A phenylalanine on a strand, with a lysine close by, marks this site on the target, a bacterial KTSC domain-containing protein. The binder was a nanobody, numbered here sequentially along its chain. All structures were computed, and each effect was judged from a model's assessment of the interface, with nothing measured in a laboratory.

Target sequence: MERYKNTGGNSGISFFETGTDYILVKFSDTARPYKYSYQKAGCCHVEKMKALARKGSGLNTYINQYVKDLYD

Starting nanobody: QVQLAETGGGLVQPGGARTLSCAASESLSIKYIMGWYRQAPGKPRELVAEILKDTGTSYGDSLKGRFTISRDNAANTVNLQMNNLAPEDTALYYCNALEVTTSGYKLYWGQGTQVTVSS

Predicted complex (target, then binder):
Amino acid sequence: MERYKNTGGNSGISFFETGTDYILVKFSDTARPYKYSYQKAGCCHVEKMKALARKGSGLNTYINQYVKDLYD
Amino acid sequence: QVQLAETGGGLVQPGGARTLSCAASESLSIKYIMGWYRQAPGKPRELVAEILKDTGTSYGDSLKGRFTISRDNAANTVNLQMNNLAPEDTALYYCNALEVTTSGYKLYWGQGTQVTVSS
């Protein structure tokens, strides 16, 4: 796990972790993390999410728009 | 397996301060997110504070500035300093630990410690 920078200032995401075929996202208002995998969300979404996570902005908006229910 | 035990609850007057402590049965590793949550009667459980490593902190929106989470690796504890307490802070306070595993995650909860702020 590493800290999500949240450079946009309004994200509800506190931490994330990337693996080869997944991203794990910790939302600040929820105790459990959410896993978005290649198998469930598809590799294009997961790789875009990794890029947004490393950037530190836009990840929560992307999740809500494209992968809202596509977690494991 | 992590076991968590909260201490430091009790009755406090408005404007007062209190430190809650969460003792862990295992070493608090960098892979654990440790946190404090609270639940008042008739309300959903809400985040108070969470910490990753020594400096990765996040706070509930309405609690920022009054509450401080810190980690004591030598004592193997996570502490919550609460200042300027008000009756609306009355709740059962839970410590938790989130462990990321190769197969997913494990979430551990303490039994909770009651903080009551009298009016």
């Amino acid at each position: 796990m590493e800290r999500y920078k949240n450079t946009g200032g309004n994200s509800g995401i506190s931490f994330f972790e990337t693996g080869t075929d997944y991203i794990l996202v910790k939302f600040s208002d929820t105790a459990r993390p959410y896993k978005y995998s290649y198998q469930k969300a598809g590799c294009c979404h997961v790789e875009k999410m990794k890029a947004l996570a490393r950037k530190g902005s836009g990840l929560n908006t992307y999740i809500n728009q494209y992968v809202k229910d596509l977690y494991d | 397996q992590v076991q968590l035990a909260e201490t430091g609850g009790g009755l406090v007057q408005p404007g007062g301060a209190r430190t809650l402590s969460c003792a862990a049965s295992e070493s608090l590793s960098i892979k654990y997110i440790m946190g404090w949550y609270r639940q008042a009667p008739g309300k959903p459980r809400e985040l108070v504070a969470e910490i990753l490593k020594d400096t990765g902190t996040s706070y509930g929106d309405s609690l920022k500035g009054r509450f401080t989470i810190s980690r004591d690796n030598a004592a193997n504890t996570v502490n919550l300093q609460m200042n300027n307490l008000a009756p609306e802070d009355t709740a059962l306070y839970y410590c938790n630990a989130l462990e990321v595993t190769t197969s997913g995650y494990k979430l551990y909860w303490g039994q909770g410690t009651q903080v009551t702020v009298s009016s």

At the start, binder I33, E50 and L52 gathered around target F15, and E50 formed a salt bridge with target K26. The binder's CDR3 covered target L24 and the loop from A31 to P33. Each step made substitutions in the working design, the best nanobody up to that point.

## Step 1: position 107

Substituting L to Q at position 107 made predicted affinity far lower. This CDR3 leucine had rested against target A31, and the variant could not be placed reliably on the target. A polar amide was probably a poor partner for the alanine's methyl group. The leucine stayed.

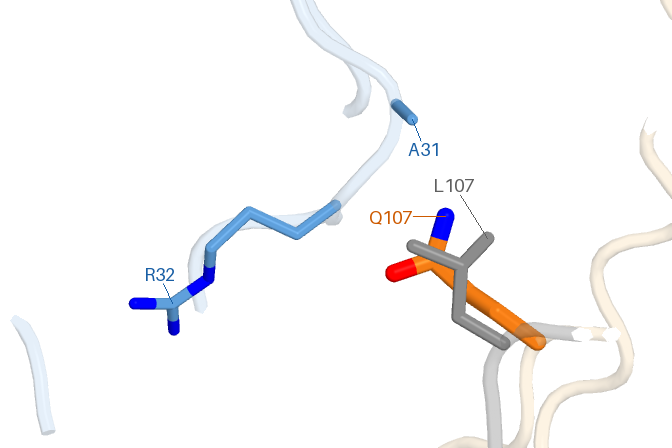
L to Q at position 107 near target A31 and R32, with the old side chain gray, the new one orange and target residues blue. Dashes in these pictures mark polar contacts in a single prediction; the text follows the consensus of the predictions, so the two can differ.

## Step 2: positions 52, 58 and 105

With L to I at position 52, S to E at position 58 and Y to D at position 105, the nanobody was far less likely to bind, by the model. In CDR2, L52 had covered target M1, E2 and F15, while S58 grazed target S14 and S28. Binder Y105 had lain against target R32 and P33, hydrogen bonding to the arginine. No dependable complex emerged, and the set was dropped. Losing the aromatic ring is one plausible cause, though it was not isolated.

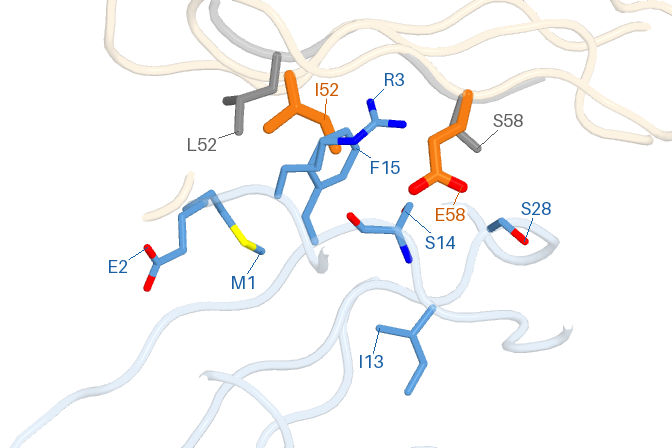
L to I at position 52 and S to E at position 58, overlaid on the earlier pose near target M1, E2, S14, F15 and S28.

## Step 3: position 33

Predicted affinity was higher after I to L at position 33, in CDR1. The leucine kept contact with target F15 and reached target K26 in place of M1. Binder Y37 gained a hydrogen bond to that lysine as binder L98 lost touch with it, and binder V100 traded target M1 for E17. Moving the side chain's branch farther from the backbone may have improved the fit. L33 entered the working design.

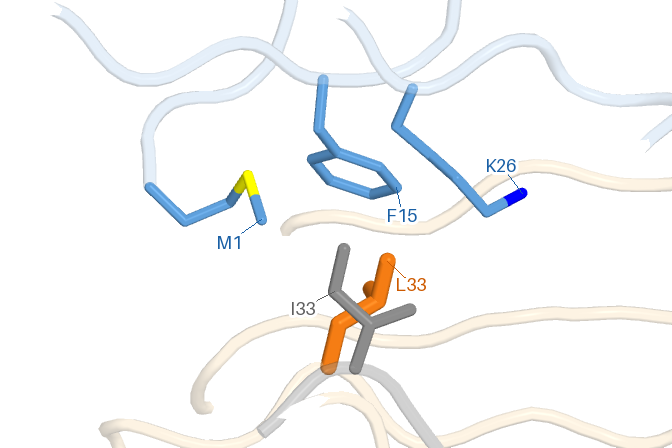
I to L at position 33, with target M1, F15 and K26.

## Step 4: position 98

L to Q at position 98 left the design far less likely to bind, by the model. L98, in CDR3, had sat against target P33, and with glutamine the model found no convincing arrangement. The proline's nonpolar ring presumably favored a hydrocarbon neighbor, and L98 was retained.

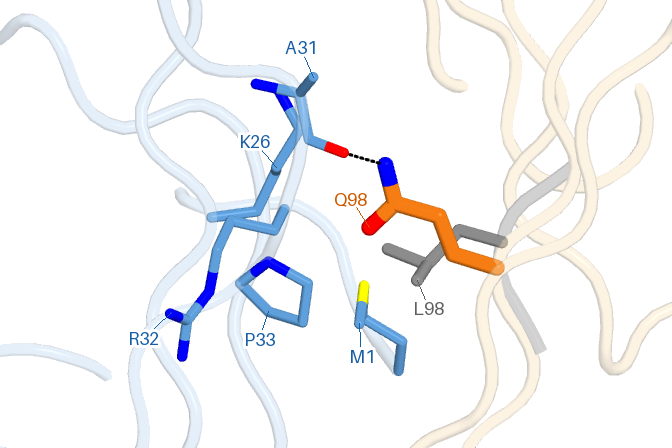
L to Q at position 98, with target K26, A31, R32 and P33.

## Step 5: positions 50 and 105

Combining E to F at position 50 with Y to E at position 105 gave much lower predicted affinity. The pair removed the binder carboxylate that had bonded to target S14 and K26, along with the ring that had covered target R32 and P33. Either loss could explain why the variant's placement became uncertain. Neither substitution was kept.

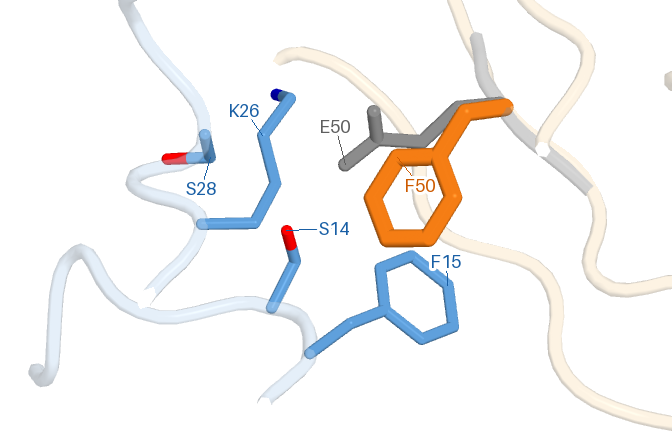
E to F at position 50, overlaid on the earlier pose beside target S14, F15, K26 and S28.

## Step 6: positions 33 and 56

The model rated a variant with L to Y at position 33 and G to S at position 56 far less likely to bind. Binder L33 had fitted against target F15 and K26, whereas G56 in CDR2 only skimmed target R3 and F15. Tyrosine may have been too large, or serine may have disturbed the loop, but there was no trustworthy structure to distinguish these. Both were discarded.

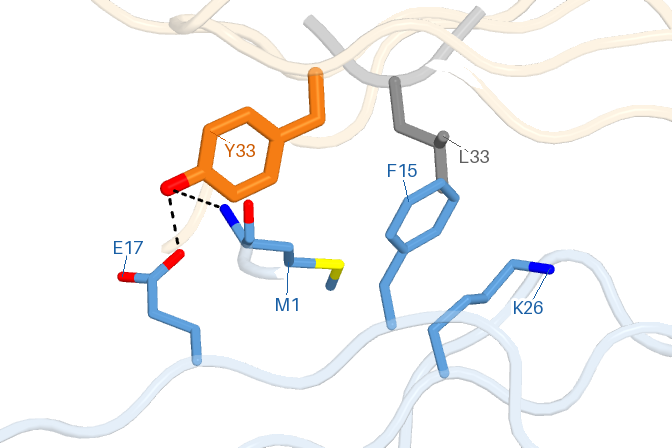
L to Y at position 33, with target M1, F15, E17 and K26.

## Step 7: position 58

S to Y at position 58 raised predicted affinity. The serine had scarcely reached the target, but the tyrosine lay against target N10, S14 and S28 and hydrogen bonded to N10. Binder framework residue D61 also gained a hydrogen bond to that asparagine. The larger side chain appeared to fill unused space beside the target's polar loops, and it was carried forward.

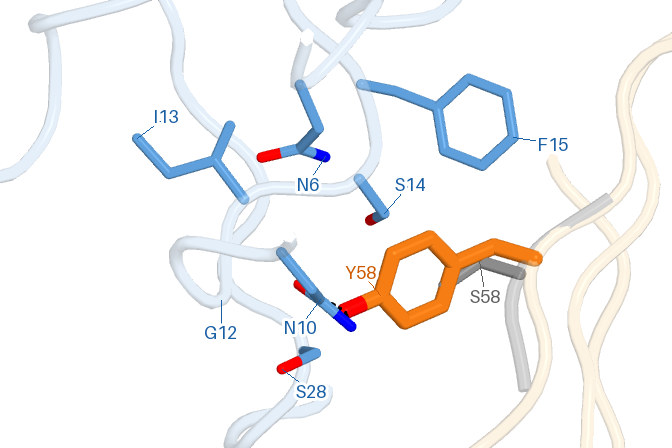
S to Y at position 58, with target N10, S14, F15 and S28.

## Step 8: positions 52, 57 and 102

Together, L to A at position 52, T to S at position 57 and T to G at position 102 made the nanobody more likely to bind, by the model. Binder A52 still touched target F15 but gave up M1 and E2. Backbone hydrogen bonds linked binder S57 to target R3 and binder G102 to target Y22, where the threonines had made little or no contact. Binder T55 gained hydrogen bonds to the target backbone at M1 and R3, and binder E50 settled against target K26. Smaller side chains may have let the loops approach more closely. All three were adopted, with their separate contributions unknown.

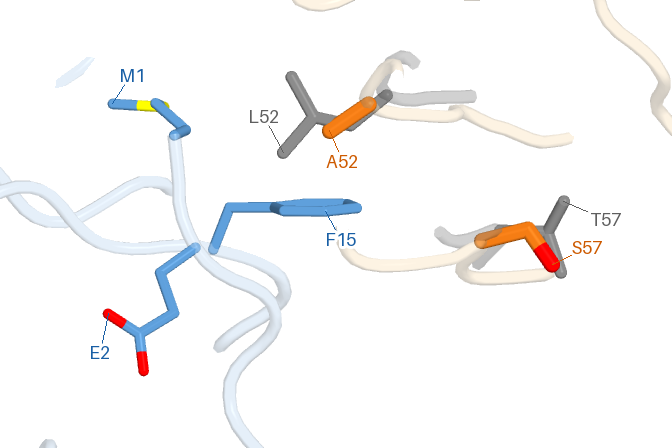
L to A at position 52 and T to S at position 57, with target M1, E2 and F15.

## Step 9: positions 50, 103 and 105

Predicted affinity was far lower with E to V at position 50, S to N at position 103 and Y to F at position 105. Binder V50 still met target F15 but could not bond to S14 or K26. In CDR3, N103 made a backbone hydrogen bond to target K35 but lost the serine's packing with target Y22. Binder F105 covered target L24, R32 and P33 without the tyrosine's hydrogen bond to R32. Nonpolar contact seemingly could not replace the lost polar bonds, and the working design stood.

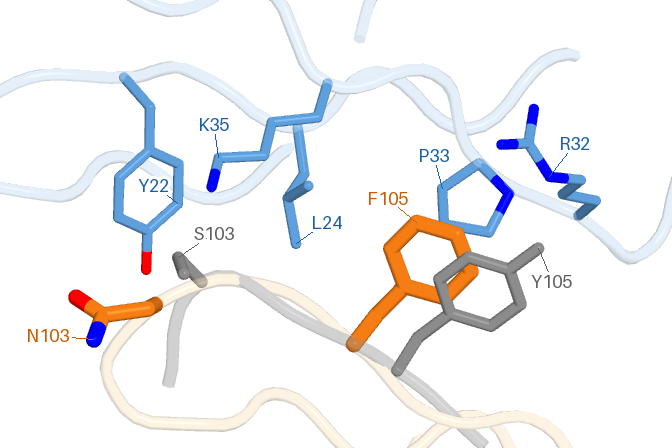
Y to F at position 105 and S to N at position 103, with target Y22, L24, R32, P33 and K35.

## Step 10: positions 58, 103 and 107

Y to F at position 58, S to T at position 103 and L to F at position 107 made binding much less likely, by the model. In this comparison either ring at binder position 58 touched target R3, S14 and S28. Binder T103 had a backbone hydrogen bond to target K35 but no longer leaned on Y22, and binder F107 met target R32 instead of A31. The losses at Y22 and A31 may have mattered, although the contacts did not single out a cause. None was kept.

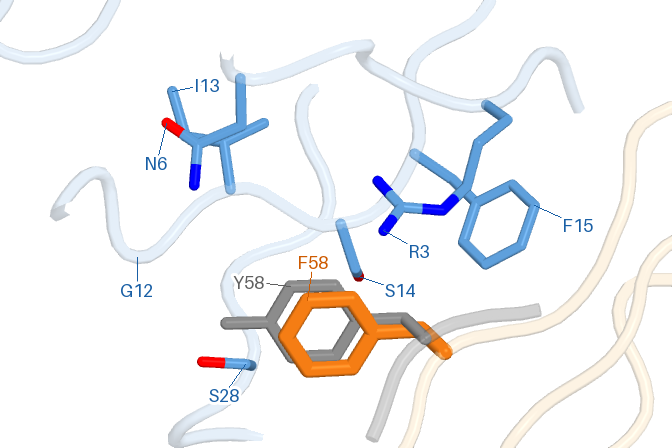
Y to F at position 58, with target R3, S14, F15 and S28.

## Step 11: positions 32 and 104

Y to N at position 32 with G to N at position 104 gave higher predicted affinity. Neither binder position, in CDR1 and CDR3 respectively, had much target contact before or after. Elsewhere, binder K31 formed a salt bridge with target E17 and binder L107 reached target R32, while binder L33 and V100 lost contact with target K26 and E17, respectively. The benefit was probably indirect, through loop shape. Both asparagines joined the working design.

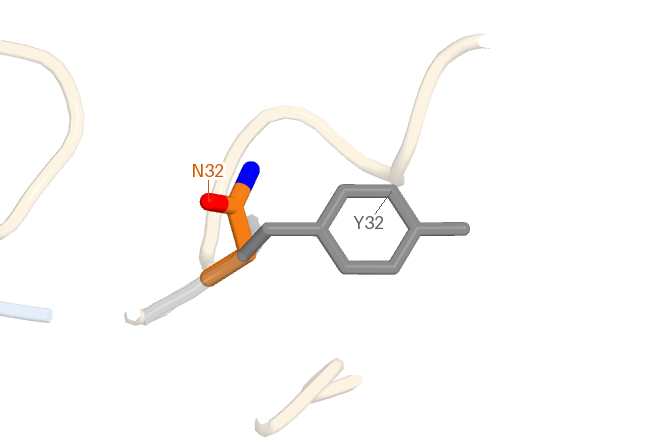
Y to N at position 32, with no target residue near enough to be drawn.

## Step 12: positions 55, 105 and 107

After T to D at position 55, Y to W at position 105 and L to Q at position 107, predicted affinity was far lower. Binder D55 lost the threonine's hold on target M1 and E2, perhaps repelled by the glutamate. Binder W105 covered target R32 and P33 without a hydrogen bond, and the salt bridge from binder K31 to target E17 disappeared. Binder Q107 gained a hydrogen bond to the backbone of target A31, which evidently did not compensate. The variant was set aside.

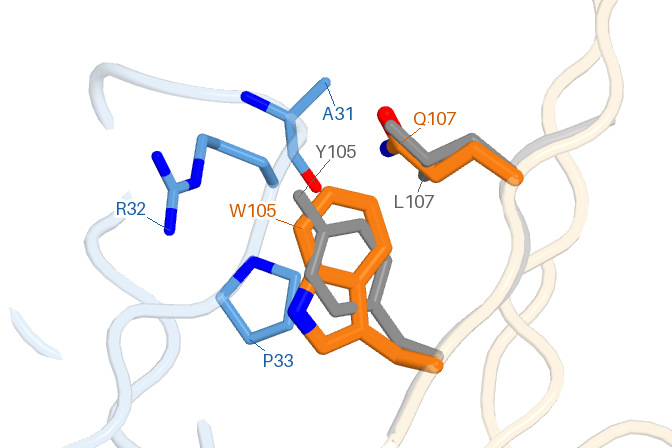
Y to W at position 105 and L to Q at position 107, with target A31, R32 and P33.

## Step 13: position 100

V to I at position 100 left predicted affinity about the same. Either CDR3 side chain touched target M1 and L24, so the extra carbon seemed to be tolerated without finding a new partner. Valine remained.

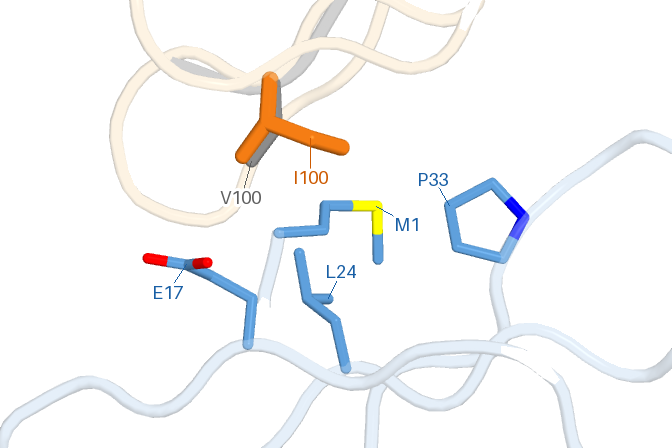
V to I at position 100, with target M1, E17, L24 and P33.

## Step 14: positions 56, 57 and 58

With G to I at position 56, S to N at position 57 and Y to N at position 58, the design was less likely to bind, by the model. Binder I56 gained packing against target R3 and F15, but binder N57 lost the backbone hydrogen bond to R3. Binder N58 bonded to target S28 instead of N10, and binder T55 let go of target M1 and E2. The new packing apparently did not repay the disruption to CDR2's hydrogen bonds, so the earlier loop was kept.

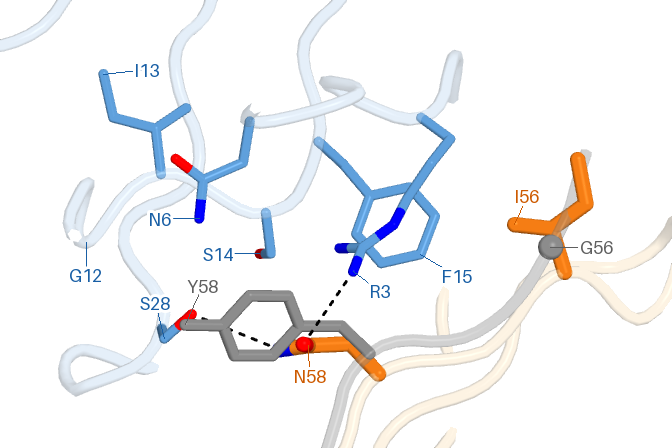
Y to N at position 58 and G to I at position 56, with target R3, S14, F15 and S28.

## Step 15: positions 31, 33 and 58

K to R at position 31, L to M at position 33 and Y to N at position 58 lowered predicted affinity. Although still positive, binder R31 lost the salt bridge to target E17. Binder M33 kept target M1 and F15 and added K26. Binder N58 hydrogen bonded to target R3 and S28, but neither it nor binder D61 held target N10. The losses at E17 and N10 may have outweighed the gains, and the working design was unchanged.

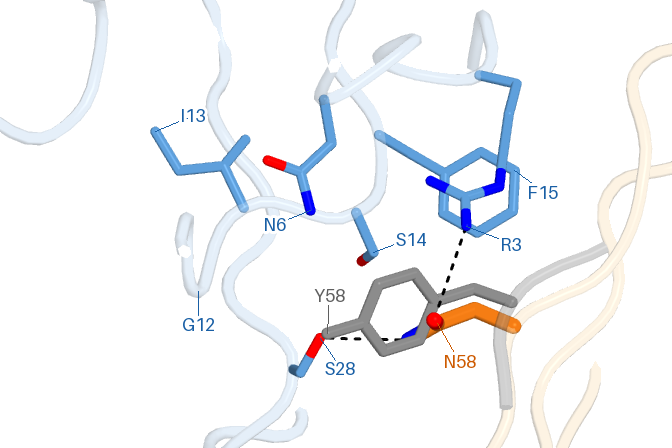
Y to N at position 58, with target R3, S14, F15 and S28.

## Step 16: positions 32, 102 and 107

By the model, N to V at position 32, G to D at position 102 and L to T at position 107 made the nanobody less likely to bind. Binder V32 only brushed target M1, as asparagine had, and binder D102 preserved the backbone hydrogen bond to target Y22. Binder T107, probably too short, lost target A31 and R32. Binder Y58 and D61 also parted from target N10, while new contacts appeared at target M1, K26 and S28. These substitutions were not carried forward.

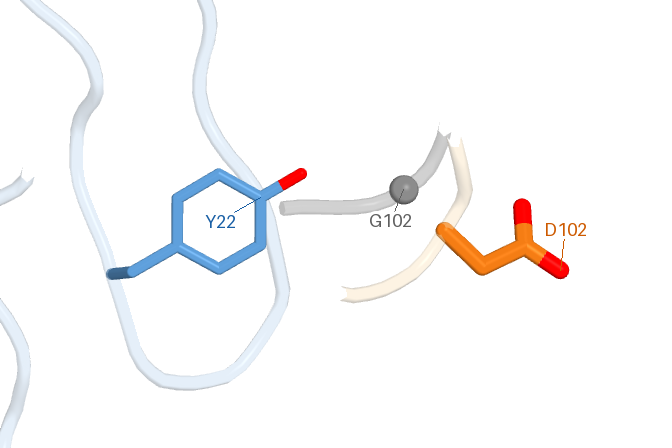
G to D at position 102, with target Y22.

## Step 17: position 99

Predicted affinity was essentially unchanged by E to D at position 99. Neither acidic CDR3 residue engaged the target consistently, which may explain the indifference, although binder L107 lost its contact with target R32. E99 was left in place.

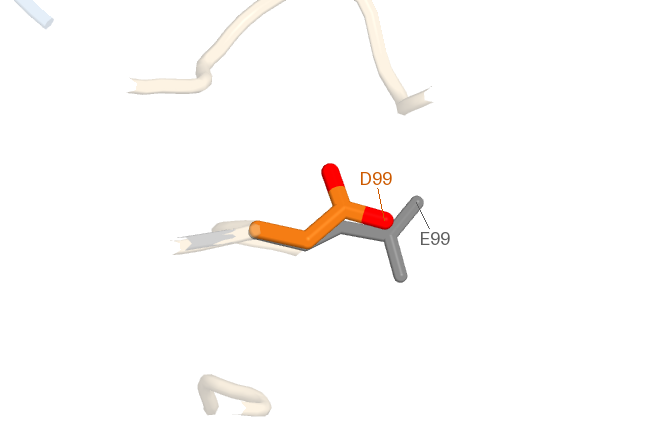
E to D at position 99, with no target residue close enough to show.

## The final design and what the predictions favored

The best design overall came from step 11, and its predicted affinity was far higher than that of the starting nanobody. It differed from the start by N32, L33, A52, S57, Y58, G102 and N104.

Final nanobody: QVQLAETGGGLVQPGGARTLSCAASESLSIKNLMGWYRQAPGKPRELVAEIAKDTGSYYGDSLKGRFTISRDNAANTVNLQMNNLAPEDTALYYCNALEVTGSNYKLYWGQGTQVTVSS

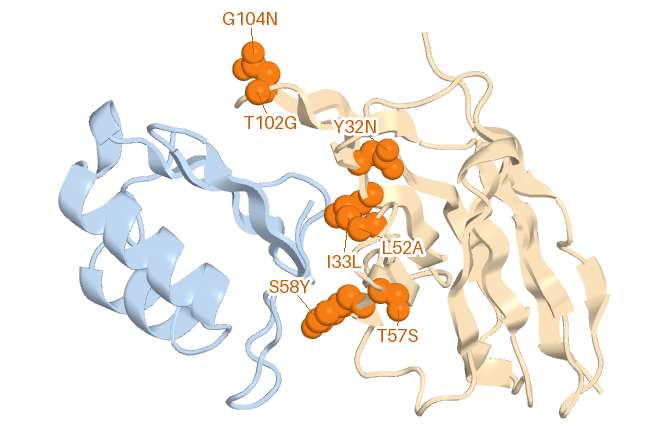
The whole final complex, with the target pale blue, the binder pale orange and side chains that differ from the start as orange spheres.

The predictions favored a binder that surrounded target F15 with modest nonpolar side chains, L33 and A52, while meeting target K26 with the carboxylate of E50 and the hydroxyl of Y37. Beside this core, they favored tyrosine at binder position 58, reaching target N10, S14 and S28, and lysine at position 31, facing target E17. The target loop from A31 to P33 was best served by leucines at binder positions 98 and 107 and a tyrosine at 105, which offered both a ring and a hydrogen bond. Small binder residues T55, S57, G102 and S103 supplied hydrogen bonds at the edges. Among the gains, only L33 and Y58 were tested alone.

The clearest thing to avoid was glutamine in place of leucine at binder position 98 or 107. Every variant that replaced E50 or Y105 also had far lower predicted affinity, as did those altering S103, though always alongside other substitutions. Overall, the predictions favored a close fit that preserved these polar partners over added bulk that displaced them.